The binder covers an exposed strand edge and the neighbouring loops of a lipocalin-like domain-containing protein from Allomuricauda. It is a 67-residue minibinder. The structures and changes in binding described here all come from computation, not measurement.

Target sequence: MKMIQKCLPLIFAVFLTACGSDDSGTPETNLNLAVIGEWELVEVNISSSQDIDQDGSSSTNLLDEVDCITGTLTLNSDLTWSLTQSGISITAITNDQFFAQCNSNITGSGTWVGSSTQVTFSGSSVLGTLQINSDDRLTNNVGEDLPGIRGYVYRRQ

Starting binder sequence: LFEELKALVKELEGPNIKRELPEEDGKNYYRLVLKYERDGEPETATTYFQKYSVTKENIEEAFRRVQ

At the outset, the binder's third strand pairs with the target's edge: binder T44, T46, Y48 and Q50 form backbone hydrogen bonds with target T94, A92, I90 and I88, respectively. On one side, binder K27 and Y29 meet the target loop spanning E144 to P147. On the other, the binder's second helix lies against target F99, Q101 and N103. Each step applies one or two swaps to the incumbent, the best design so far.

Step 1 introduces Y29S/N58R, and the modelled complex appears as stable as the incumbent's. Binder Y29 packs against target L146 and P147, whereas serine only grazes the loop. In the helix, arginine replaces the packing of N58 on target N103 with hydrogen bonds to N103 and the C102 backbone, and also rests on Q101. The loss and the gain may offset each other, though neither is isolated.

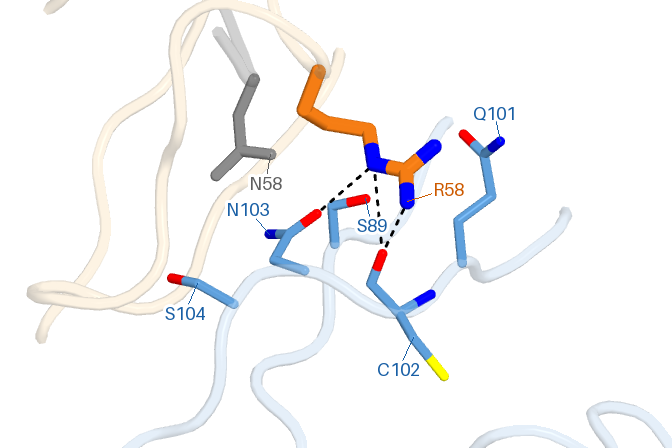
N58R is shown with target Q101, C102 and N103, with the old side chain in gray, the new one in orange and target residues in blue. In every panel, a dashed line is a polar contact in that particular model; the text follows the consensus of the predictions, so the two can differ.

In step 2, G26Y/N58E sharply reduces predicted binding. Binder G26 lies in a loop with no steady target contact, and N58 rests on target N103. The variant cannot be placed reliably on the target. A bulky ring may disturb the glycine loop, but the glutamate could also contribute.

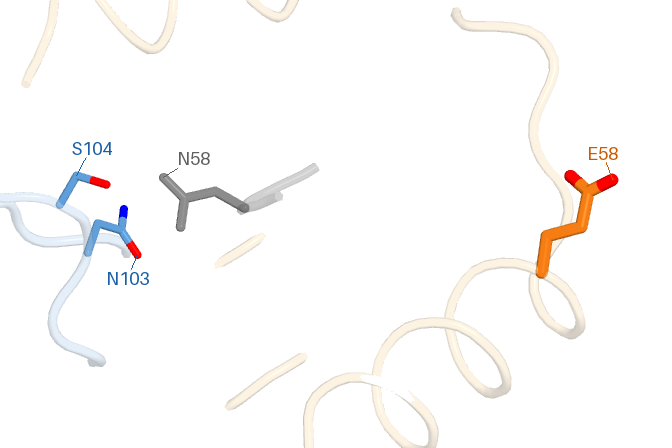
N58E is laid onto the earlier design's pose beside target N103 and S104.

After P15D/Q50L in step 3, the binder is expected to lose affinity relative to the incumbent. Binder position 15 makes no steady target contact with either residue. Q50, however, hydrogen-bonds to target I88, D145 and Y152 while packing on I88, I106 and L146. Leucine only packs on D145 and L146. The missing polar bonds are a plausible cause, although P15D could affect the fold.

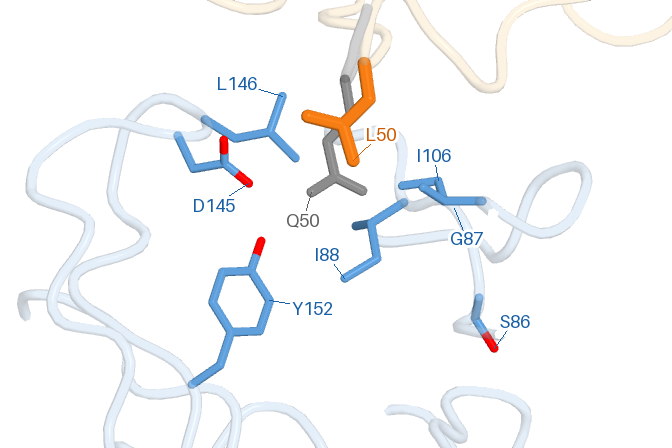
Q50L is shown among target I88, I106, D145, L146 and Y152.

Step 4, F49K, counts as a heavy loss for predicted binding. Binder F49 sits in the pairing strand and packs on target S89, and with lysine no dependable complex emerges. One contact hardly explains so large an effect, so the ring may also support the binder's own structure in a way that a flexible, charged chain cannot.

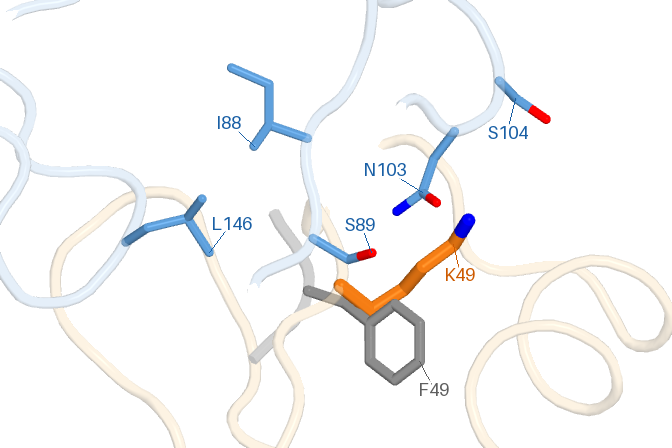
F49K is laid onto the earlier design's pose near target I88, S89 and N103.

According to the prediction, T44Q in step 5 makes the binder no better or worse at holding the target. Binder position 44 hydrogen-bonds to target T94 through its backbone, and glutamine preserves that pairing. Neighbouring binder E43 loses its packing on target I93 at no evident cost.

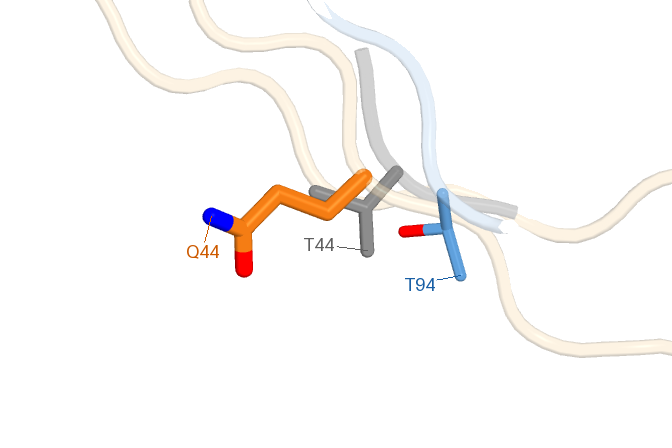
T44Q is shown beside target T94.

Carrying Y48H in step 6, the modelled complex appears as stable as the incumbent's. Like tyrosine, histidine keeps the backbone bond to target I90 and packs on target P147. The smaller ring seems sufficient to cover the proline.

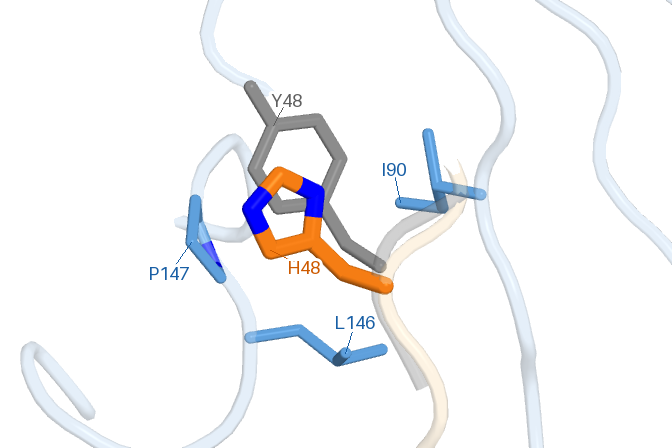
Y48H is shown with target I90, L146 and P147.

In step 7, K27Y does not alter predicted binding. Binder K27 forms a salt bridge from its loop to target E144, which tyrosine only brushes. The ion pair may be worth little because water competes for both charges.

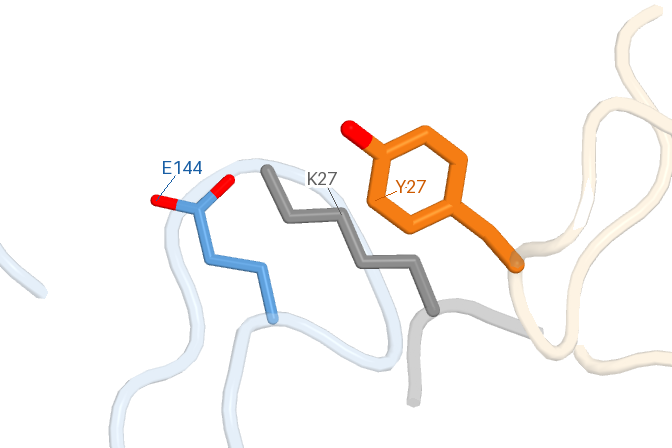
K27Y is shown beside target E144.

After Y48R in step 8, computed affinity is on a par with the incumbent's. Arginine retains the backbone bond to target I90 but gives up the packing on P147. Binder Y29 also shifts from target L146 and P147 to E144. Strand pairing apparently sustains the complex without the tyrosine ring at position 48.

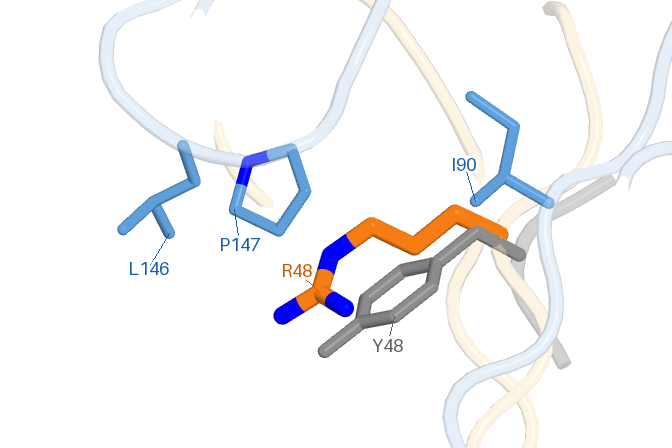
Y48R is shown with target I90, L146 and P147.

Step 9, Y52E, rates as neutral for predicted binding. Binder Y52, in the loop after the pairing strand, packs on target I106, S125 and V126 and hydrogen-bonds to S125. Glutamate loses S125 but still lies against the two hydrophobic residues, which may be all this position needs.

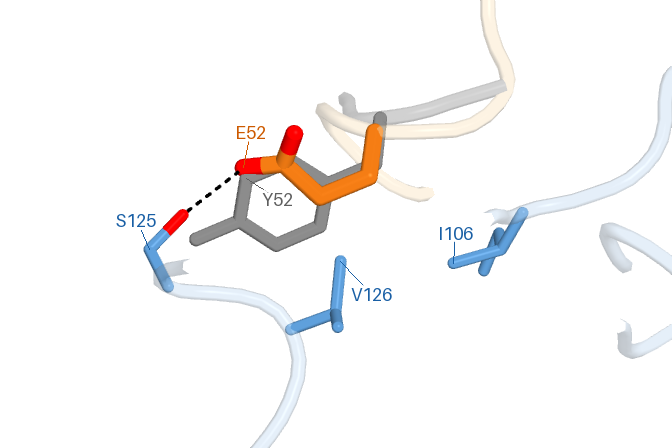
Y52E is shown with target I106, S125 and V126.

The prediction for step 10 is that Y29F/E43D makes the binder far worse at holding the target. The swaps remove the hydroxyl from binder Y29, which packs on target L146 and P147, and shorten binder E43, which packs on I93. No reliable pose results. The contacts do not explain this, since each has been lost in earlier steps without a net penalty.

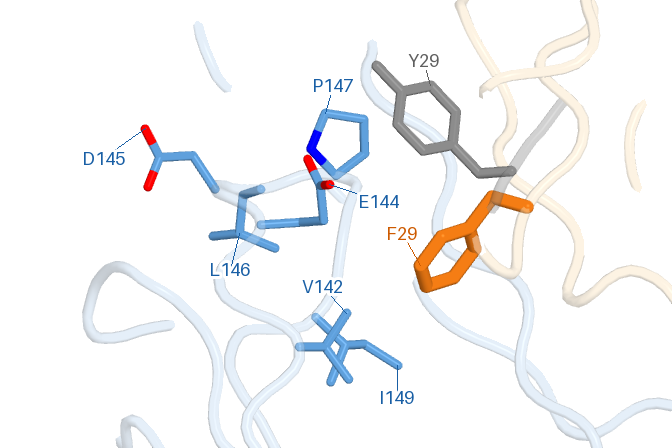
Y29F is shown with the target loop residues E144, D145, L146 and P147.

With T44E/N58D in step 11, the modelled complex appears as stable as the incumbent's. Glutamate keeps the backbone bonds to target T94, and aspartate packs on target N103 as asparagine does. Further along the strand, binder Q50 loses its backbone pairing with target I88. The individual effects of the two acidic swaps cannot be separated.

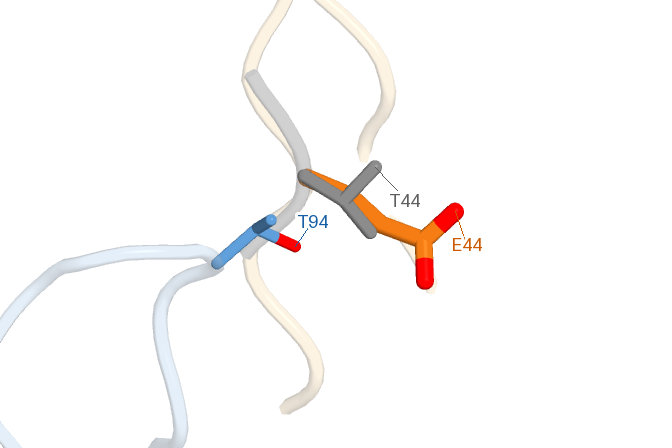
T44E is shown beside target T94.

In step 12, T44K greatly reduces predicted binding. The backbone bonds from binder T44 to target T94 give way to a complex with no trustworthy placement, and those contacts do not explain why. Glutamine and glutamate both preserve the pairing, so lysine's positive charge is a likelier cause than the loss of threonine.

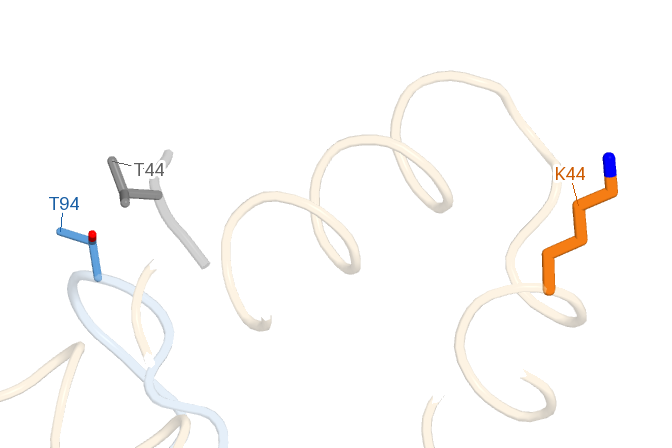
T44K is laid onto the earlier design's pose beside target T94.

After R65Q in step 13, the binder is expected to match the incumbent in affinity. From the second helix, binder R65 packs on target F99 and hydrogen-bonds to Q101. Glutamine does both, suggesting that a long side chain with a polar tip serves here, charged or not.

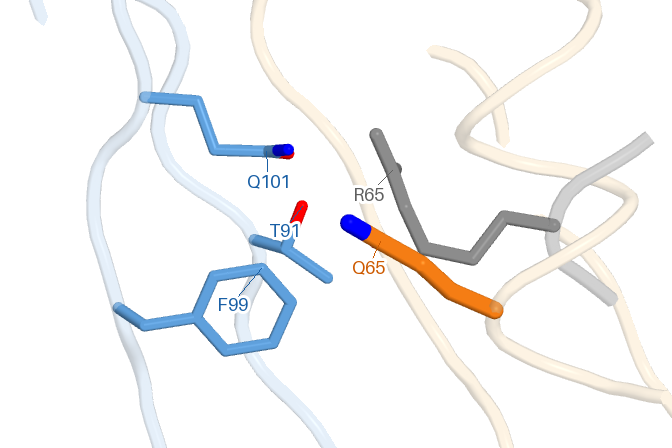
R65Q is shown with target T91, F99 and Q101.

Step 14, G26H, amounts to a large loss for predicted binding. Binder G26 has no steady target contact, yet histidine leaves the binder without a credible pose, as in the variant containing G26Y. This time the swap stands alone. The loop may need a backbone conformation that favors glycine, or it may lack room for a ring.

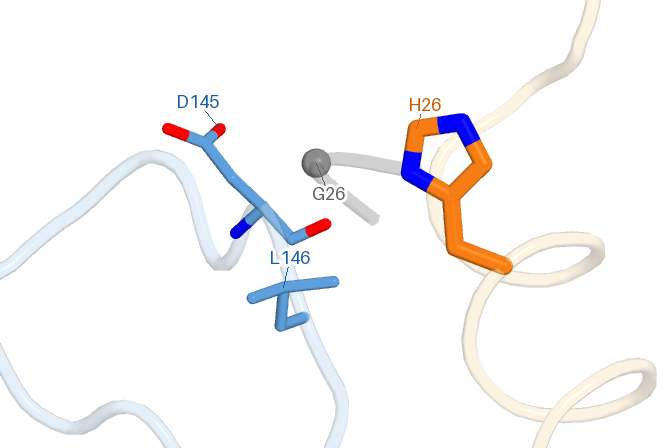
G26H is laid onto the earlier design's pose near target D145 and L146.

According to the prediction, Q50I in step 15 makes the binder worse at holding the target. Isoleucine keeps the backbone pairing with target I88 and the packing on I88, I106 and L146. It lacks the amide's hydrogen bonds to D145, Y152 and the I88 backbone. Together with the leucine variant, this suggests that hydrophobic packing cannot replace these polar contacts.

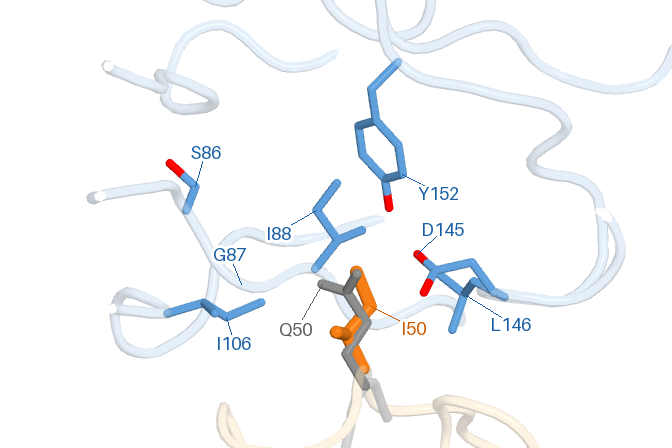
Q50I is shown among target I88, I106, D145, L146 and Y152.

Carrying A45I/R65Q in step 16, the modelled complex appears less stable than the incumbent's. Binder A45 only skims target A92 and I93 from the pairing strand, while R65 contacts F99 and Q101. The variant's placement is uncertain. Because R65Q alone is neutral, suspicion falls on A45I, whose branched side chain may crowd the paired strands.

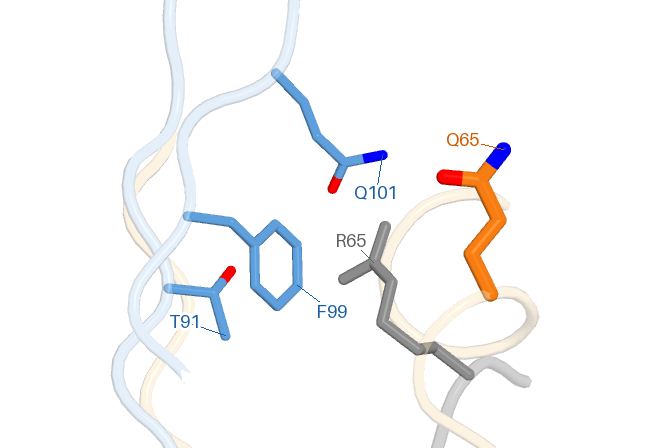
R65Q is laid onto the earlier design's pose with target T91, F99 and Q101.

In step 17, P22G/Y48W boosts predicted binding. Binder position 22, in the first strand, makes no steady target contact before or after. Tryptophan keeps the backbone bond to target I90 and the packing on P147, and adds packing on I90 and A92. Binder Y29 also gains contact with target E144. The larger ring plausibly covers hydrophobic surface that tyrosine, histidine and arginine leave open, but P22G may share the credit. Both swaps are carried forward in the new incumbent.

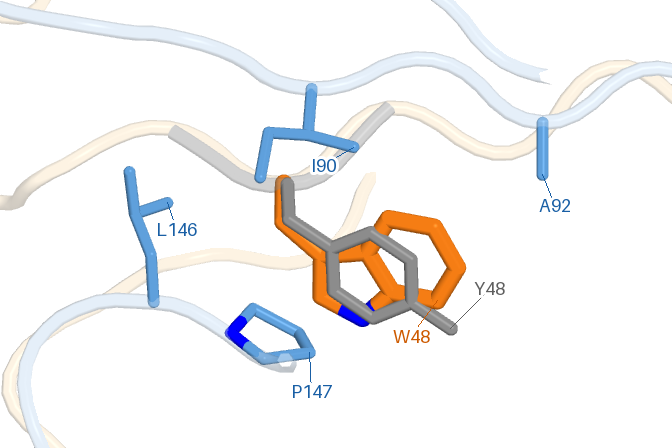
Y48W is shown with target I90, A92, L146 and P147.

After N58D in step 18, the binder is expected to gain affinity over this incumbent. Aspartate keeps the packing on target N103 and adds a hydrogen bond to it, as suits a carboxylate facing an amide, while binder Y29 loses its contact with target E144. In step 11, alongside T44E, the same swap gives neither this bond nor a net gain, so its benefit appears to depend on context. N58D is carried forward.

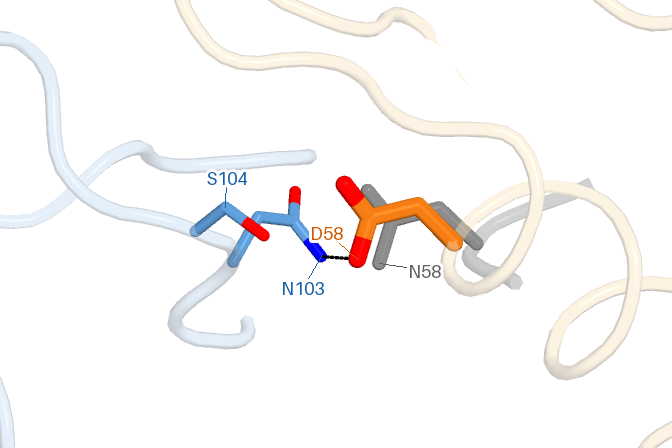
N58D is shown with target N103 and S104.

Step 19, Y29I/F49K, registers as a severe loss for predicted binding. In the incumbent, binder Y29 packs on target D145, L146 and P147, and F49 on S89. The variant has no convincing pose. F49K alone has a similar effect in step 4 and could account for this result, leaving the effect of Y29I unresolved.

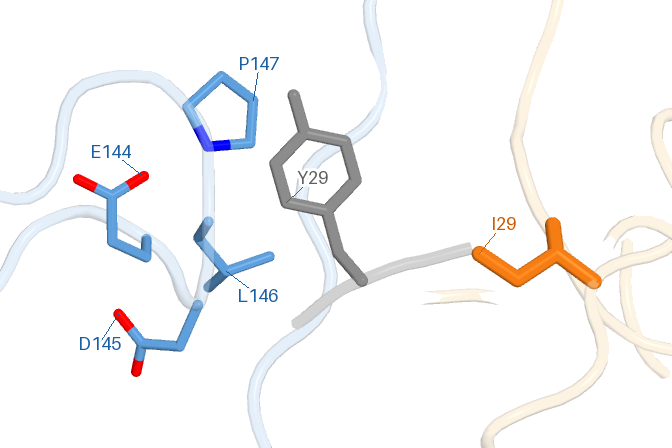
Y29I is laid onto the earlier design's pose with target E144, D145, L146 and P147.

The best design overall is the incumbent from step 18, which carries P22G/Y48W/N58D. It is predicted to bind far better than the starting design, and its interface is modelled with confidence.

Final binder sequence: LFEELKALVKELEGPNIKRELGEEDGKNYYRLVLKYERDGEPETATTWFQKYSVTKEDIEEAFRRVQ

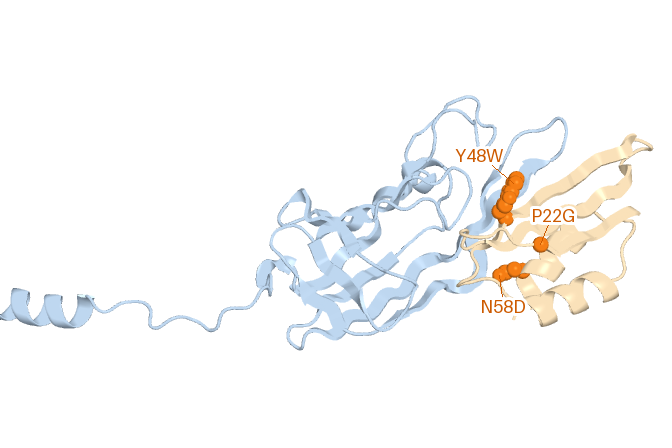
The whole final complex is shown with the target in pale blue, the binder in pale orange and the side chains that differ from the start as orange spheres.

For this target, the predictions favor a binder strand that pairs through positions 44, 46 and 48 with target T94, A92 and I90. Along that strand they favor phenylalanine at 49 and glutamine at 50, whose amide reaches the target's I88 backbone and Y152. Tryptophan at 48, tested only together with glycine at 22, gives the broadest packing across target I90, A92 and P147. In the helix, they favor aspartate at 58 against target N103 in this background, and accept arginine or glutamine at 65 against F99 and Q101.

Binder positions 27 and 52 each tolerate a quite different side chain, whereas glycine at 26 and probably alanine at 45 are best kept. The predictions disfavor rings at 26, lysine at 44 or 49, aliphatic replacements for Q50 and the Y29F/E43D combination.